Client: The target is a molybdopterin-dependent oxidoreductase from Streptomycetaceae.

Target sequence: MSRLSPTSRTTAVRPAPEGVERAGPGRLVIRGQVRRPLTLTVAELRQRWAQRRAAVVFDCAKNGPQHHTFEGPLLREVLDAAEPAFDARRRKDRSRYVLTVAGGDGHHTVLSWAEIDADFGDAPILLATAMDGRGLEGAGSQLVVPSDRCGARYISAVTGIWLGTCAPPGPE

Starting minibinder: MMSREEKVKKLKEILEKYGEKYYEAAEEGDYEKFKEALEEGVDEIKKNFGFDLPAKELLKIVGVVGADEYLERQAKRTLDKYEN

Computed backbone of the complex, before any changes:
């Protein structure tokens, strides 16, 4: 049924099992517990948000540090436009949210919302629009996690981001 | 004798200065310039504030430029963590 691996069913803002659209090349969707679901192209990511620059360095035992540059908006700023369904009356509410970020090749990764929130981890994670000076309109956005030493969370060709809560199973 | 606000402003300026140098080195693919920018930044922070910021931590901060509010928050956090 679902083309994407759904997360555990803890809260459903909008169930939409029928006719789930796939993002086309260079497009991504933002869904889940948000008040304003989005569908964005890489060009829109470049146009609508301030572009930050990030240089990353990976350790390479053979050739020393390897480095790349990226340009793009902060992930938190893009997600703010989707209006996450946080309950502002609950001080802990934001700390219960996770993000699933999926790429066109079927890989996905998970972040906590607190990881990118200025009141918590404040990680400057990007949805890149350019890599090493080359625009990503054809390839799709790149998740950039500058704080990681391992590149495993650098999801290429991002097609979808789901924001939602995850609770442990009930104590029964 | 600097006030908290003056310290935040000064550290933010240093972080931005070395963030730009780090980014330029990355664009050139010049690993030695990376190392130089980090070493100089650590040294300038020590000279102005008297504490040793680990190069690894500086790298995480200066690896992102053009995010002024982010750098201000990082300057505040760095002073809170390392000053004293």
């Amino acid at each position: 049924m679902s083309r994407l691996s759904p997360t555990s069913r803890t809260t459903a803002v909008r169930p939409a099992p029928e006719g789930v659209e796939r993002a086309g090349p260079g497009r991504l969707v933002i869904r889940g517990q948000v008040r304003r679901p989005l569908t964005l192209t890489v060009a829109e990511l470049r146009q609508r948000w301030a572009q930050r620059r990030a240089a990353v360095v990976f350790d390479c035992a053979k050739n020393g540090p390897q480095h790349h540059t990226f340009e793009g908006p902060l992930l938190r700023e893009v997600l703010d436009a989707a209006e996450p369904a946080f309950d502002a009356r609950r001080r802990k509410d934001r700390s219960r949210y996770v993000l699933t970020v999926a790429g066109g090749d079927g890989h996905h990764t998970v972040l906590s919302w607190a990881e990118i929130d200025a009141d918590f981890g404040d990680a400057p994670i990007l949805l890149a629009t350019a890599m090493d000076g080359r625009g990503l309109e054809g390839a799709g956005s790149q998740l950039v996690v500058p704080s990681d030493r391992c590149g495993a969370r650098y999801i290429s060709a991002v097609t979808g981001i789901w924001l939602g809560t995850c609770a442990p199973p009930g104590p029964e | 004798m600097m006030s908290r606000e003056e310290k935040v402003k000064k550290l933010k300026e240093i972080l931005e200065k070395y963030g730009e140098k780090y980014y330029e080195a990355a664009e050139e693919g010049d690993y030695e310039k990376f190392k130089e920018a980090l070493e100089e930044g650590v040294d300038e922070i020590k000279k102005n504030f008297g504490f040793d910021l680990p190069a690894k931590e500086l790298l995480k901060i200066v690896g992102v430029v053009g995010a002024d509010e982010y750098l201000e928050r990082q300057a505040k956090r760095t002073l809170d963590k390392y000053e004293n």

Consultant: All structures and binding changes here are computed predictions, and no measurement confirms them.

Client: What does V64->H do to the starting binder?

Consultant: It is predicted to be severely damaging. The binder's V64 sits in a loop and rests against the target's P124 and P146. With histidine there, the binder has no reliable placement on the target. A larger, polar ring probably fits poorly between these nonpolar prolines.

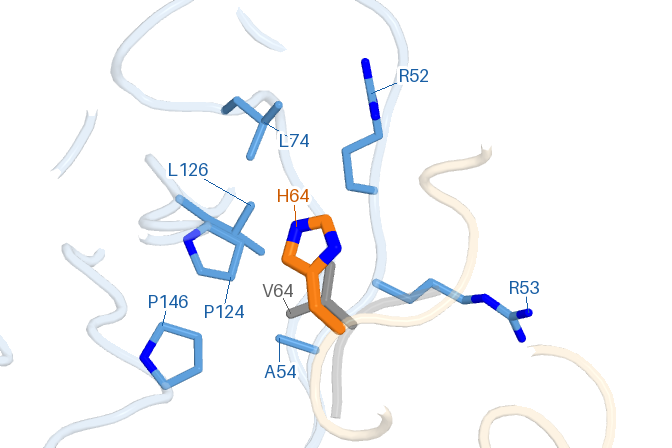
V64->H near target A54, P124 and P146, with the old side chain in gray, the new one in orange and target residues in blue. Throughout, dashed lines are the polar contacts of just the one model drawn; the description keeps to bonds found in a majority of the models.

Client: What about Y70->H, in the binder's fourth helix?

Consultant: This edit is predicted to be damaging, so the starting design remains the running best. Tyrosine lies against target D122 and P124. Histidine keeps both contacts and adds hydrogen bonds to D122 and its backbone, while binder Y31 loses touch with target P65. The new bonds may not repay the loss of the broader ring.

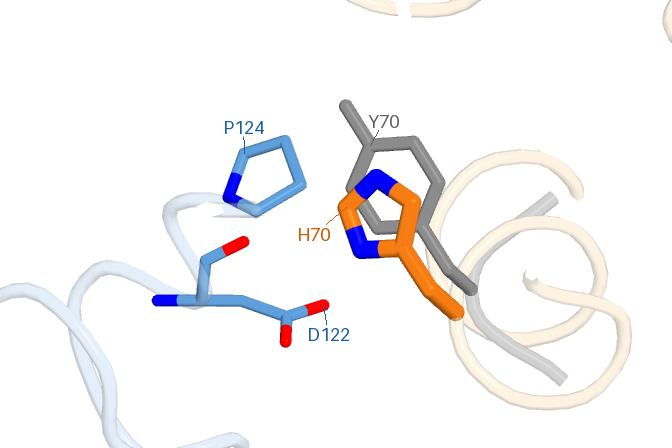
Y70->H beside target D122 and P124.

Client: And G63->S, in the loop next to binder V64?

Consultant: It is predicted to be strongly advantageous, and this design becomes the running best. Both residues make the same backbone hydrogen bond with target A55. Binder Y31 and V64 even lose contacts with target P65 and P146, respectively, so the contacts don't explain the gain. Serine is less flexible than glycine and may steady the loop in its bound shape.

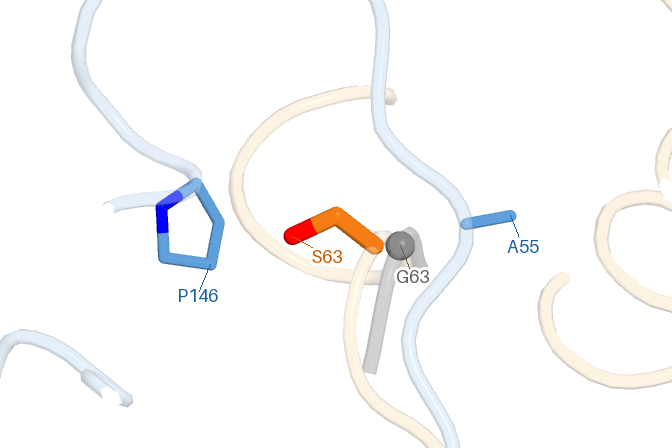
G63->S with target A55 and P146.

Client: With S63 in place, how does Y23->I fare?

Consultant: It is predicted to be very damaging. From the binder's first helix, Y23 covers target R53, A54, A55 and T69. Isoleucine retains the stretch from R53 to A55 but misses T69, suggesting that it lacks the ring's reach. Elsewhere, binder Q74 and R77 lose hydrogen bonds to the target, although R77 gains a salt bridge with target D122.

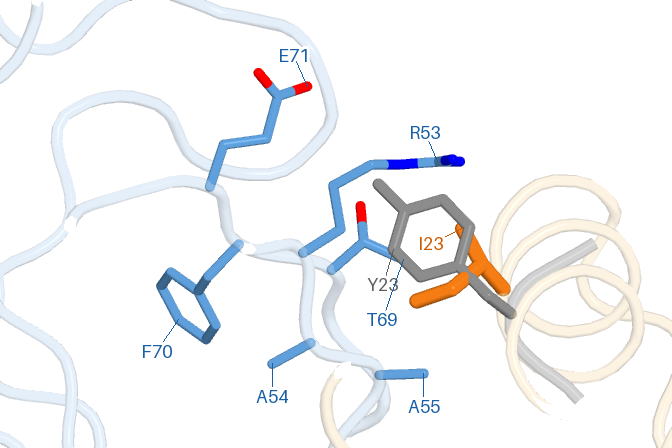
Y23->I with target R53, A54, A55 and T69.

Client: What happens with K56->E, in the binder's third helix?

Consultant: The charge reversal is predicted to be advantageous, and it joins S63 in the running best. Lysine puts a positive charge close to the target's R149, which is also positive. Glutamate makes no lasting target contact in this design, so relief from repulsion is the likely benefit.

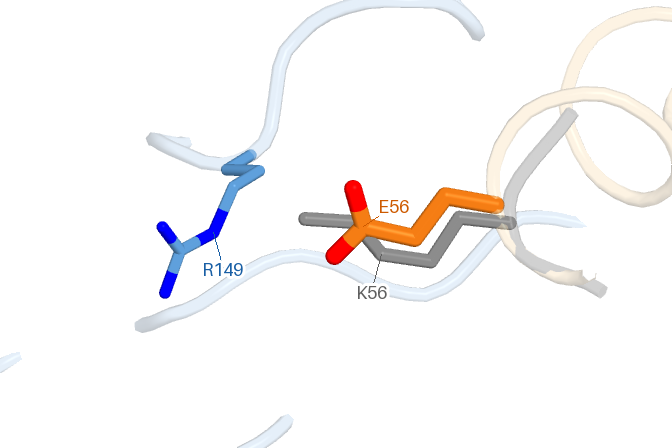
K56->E and target R149.

Client: How does Y23->A do on that background?

Consultant: Alanine is predicted to be highly damaging. It removes the ring that spans target R53 through A55 and T69, and no dependable bound arrangement emerges. A methyl group presumably leaves too much of this strand surface uncovered.

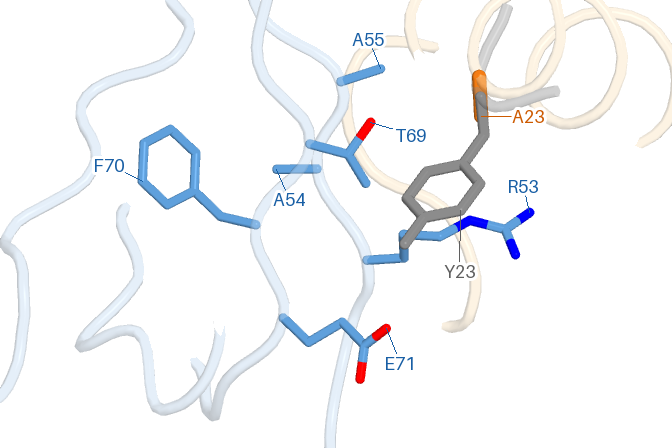
Y23->A near target R53, A54, A55 and T69.

Client: And R73->Y, in the binder's fourth helix?

Consultant: That edit is predicted to be severely damaging. Although it sits near the target's positive R76, binder R73 forms a salt bridge with target D122 and leans on A118. With tyrosine, the binder's position becomes uncertain. A neutral, rigid ring probably cannot replace arginine's long, charged side chain.

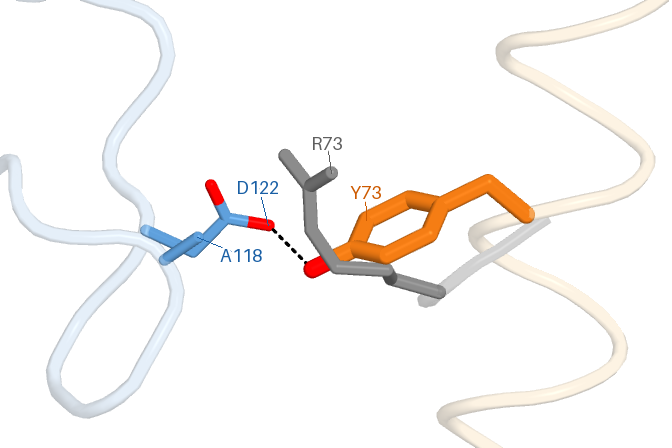
R73->Y beside target A118 and D122.

Client: What does V65->Q do in the binder's loop?

Consultant: It is predicted to be damaging. Valine makes a backbone hydrogen bond with target R53 and also nestles against that residue. Glutamine keeps only the bond, and a new contact between binder K60 and target S147 apparently doesn't compensate. Valine's branched shape may better suit a loop pairing with a strand.

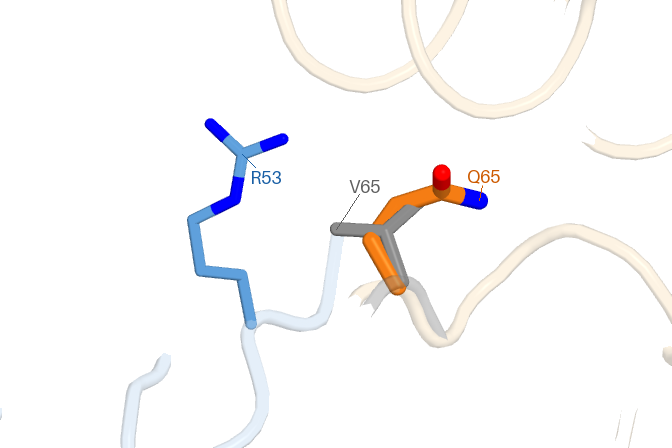
V65->Q with target R53.

Client: What about Y23->N?

Consultant: Asparagine is predicted to be very damaging. Where tyrosine lies across the target's strands, this short amide yields no trustworthy complex. Together with isoleucine and alanine, it suggests that the position needs a large, flat side chain, with neither greasiness nor polarity alone being enough.

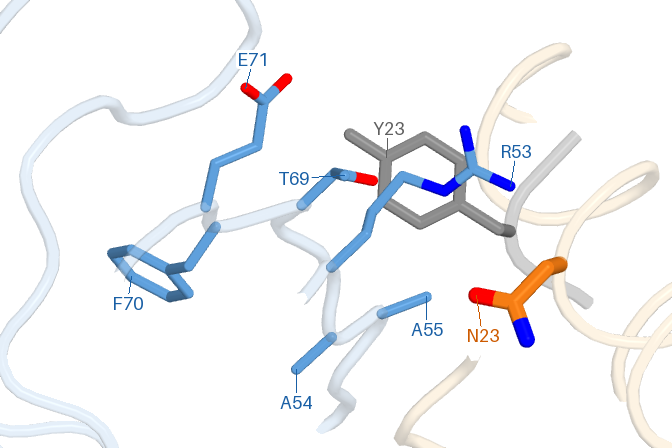
Y23->N alongside target R53, A54, A55 and T69.

Client: How about E27->Q, further along the binder's first helix?

Consultant: It is predicted to be tolerated, with essentially no change, and the running best keeps E27. Either residue only grazes target T69, so the charge seems unimportant. Elsewhere, binder F34 and V64 gain contacts while Q74 and R77 lose hydrogen bonds, changes that may offset each other.

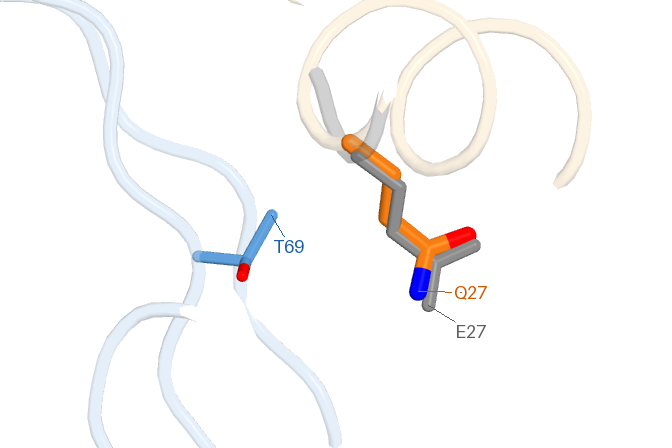
E27->Q near target T69.

Client: And the neighbouring edit, A26->Y?

Consultant: This one is predicted to be strongly damaging. Alanine just brushes target A55 and T69. Tyrosine presses against target A55 and V56, but binder Y31 loses its contact with target H67. The added bulk may prop the surfaces apart where only a small residue fits comfortably.

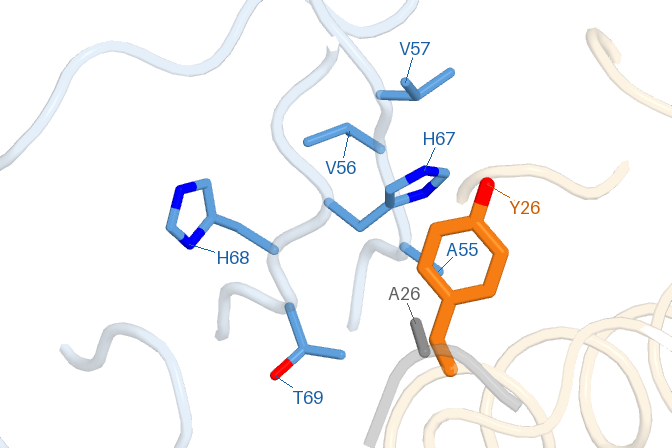
A26->Y with target A55, V56, H67 and T69.

Client: What comes of E20->D, also in that helix?

Consultant: It is predicted to be damaging. Both acids form a salt bridge with target R53, and binder F34 and V64 even gain contacts with target H67 and P146, respectively. The contacts offer no clear explanation, though the shorter aspartate may reach R53 with poorer geometry.

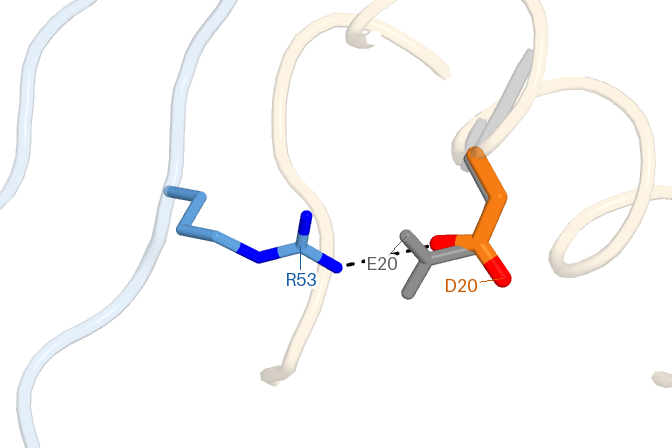
E20->D beside target R53.

Client: What does L38->E do, in the binder's second helix?

Consultant: It is predicted to be advantageous, so the running best now carries E38, E56 and S63. Neither leucine nor glutamate holds a contact with the target. However, binder A26 now meets target A55, binder Y31 meets target P65, and binder F34 meets target H67. The effect looks indirect, perhaps a small shift in how the first two helices sit.

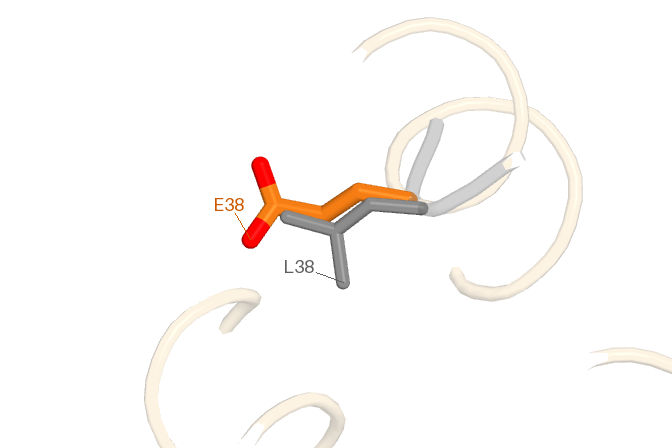
L38->E, with no target residue near enough to be drawn.

Client: From there, how does A67->E fare?

Consultant: The edit is predicted to be damaging. Alanine in the binder's loop touches target R52. Glutamate keeps that contact and adds a salt bridge, and binder R77 gains one with target D122. But the backbone of binder G66 loses its hydrogen bond to R52. The acid may draw the arginine away from a more useful interaction.

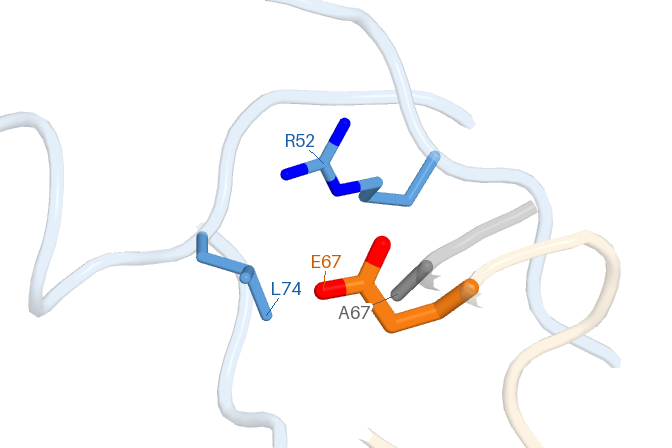
A67->E with target R52 and L74.

Client: And E20->R?

Consultant: Arginine is predicted to be highly damaging. The salt bridge to target R53 disappears with nothing stable in its place, and binder A26 parts from target A55. Losing the acid is the likely cause, possibly compounded by repulsion between the arginines.

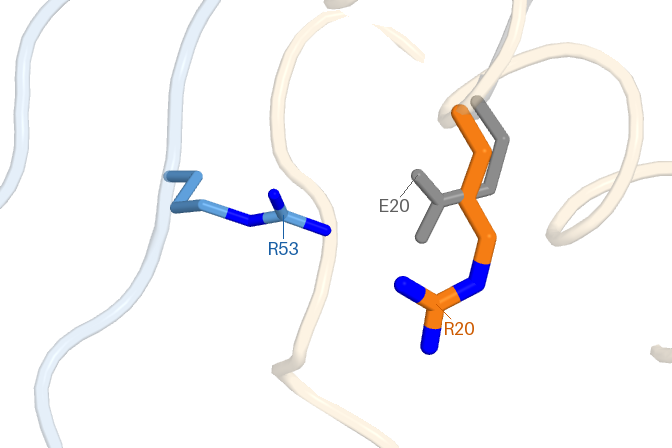
E20->R and target R53.

Client: What about E20->P?

Consultant: It is predicted to be severely damaging as well. Proline gives up the bridge to target R53, and binder A26 again loses target A55. Proline can also distort a helix, but the missing negative charge is the explanation it shares with arginine.

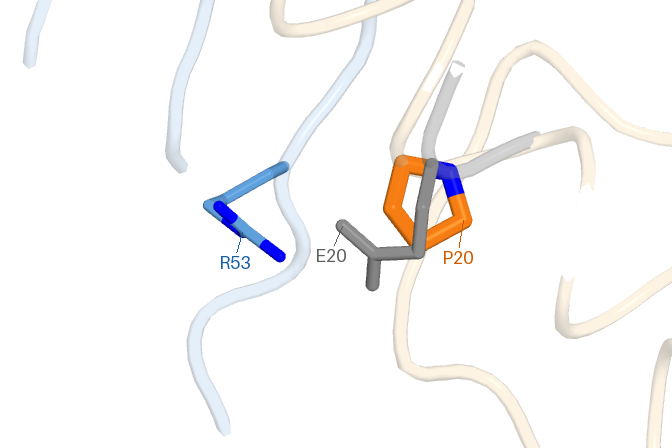
E20->P near target R53.

Client: How does R73->K turn out?

Consultant: Lysine is predicted to be very damaging. It keeps the positive charge but only skims target A118 and D122, without arginine's salt bridge. Binder Q74 also loses its hydrogen bond to D122, and binder R77 its bond to the backbone of target F120. Alongside the tyrosine result, this points to a need for arginine's reach and its flat, hydrogen-bonding guanidinium group.

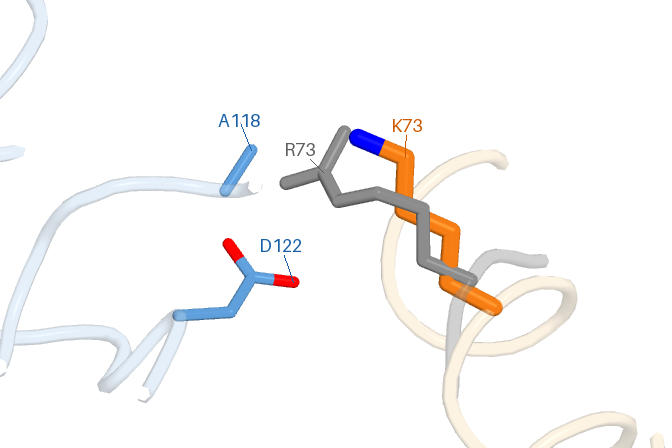
R73->K with target A118 and D122.

Client: And V64->A?

Consultant: This edit is predicted to be strongly damaging. In the running best, valine fits among target A54, P124 and P146. Alanine reaches only P124, and binder A67 loses contact with target R52. Considering histidine too, the site seems to want a medium-sized nonpolar side chain.

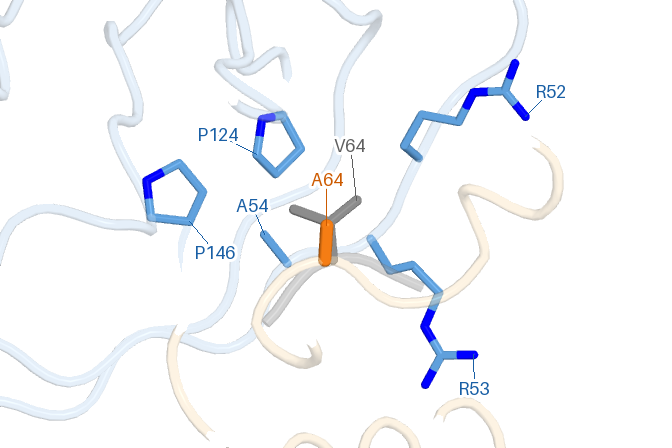
V64->A among target R52, A54, P124 and P146.

Client: Which design is best overall?

Consultant: The one combining L38->E, K56->E and G63->S, which is predicted to bind far better than the start. Its interface is modelled with confidence, and in it binder E56 does form a salt bridge with target R149.

Final sequence: MMSREEKVKKLKEILEKYGEKYYEAAEEGDYEKFKEAEEEGVDEIKKNFGFDLPAEELLKIVSVVGADEYLERQAKRTLDKYEN

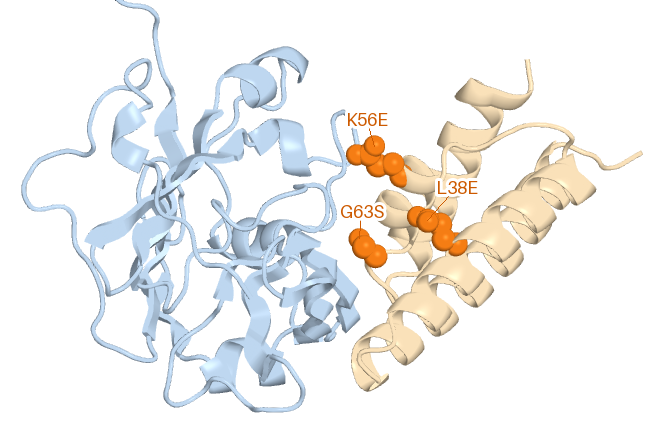
The whole final complex, with the target in pale blue, the binder in pale orange and the side chains from L38->E, K56->E and G63->S as orange spheres.

Client: So what does this target want from a binder?

Consultant: The predictions favor a binder loop whose backbone pairs with the target strand at R53 and A55. In that loop they prefer serine to glycine at 63, valines at 64 and 65, and alanine to glutamate at 67. On the binder's first helix, they favor glutamate at 20 for target R53, tyrosine's broad ring at 23 and a small residue at 26, while 27 accepts glutamine. On its fourth helix, Y70 and R73 are preferred, surrounding target D122 together with binder Q74 and R77. Glutamate is also favored at binder 56, near target R149, and at 38, away from the interface.

They disfavor shrinking binder Y23 or V64, putting rings at 26, 64 or 73, and placing positive charge opposite target R53 or R149. Even swaps that keep the charge at binder 20 and 73 cost predicted binding, and an extra hydrogen bond or salt bridge is no guarantee of a gain.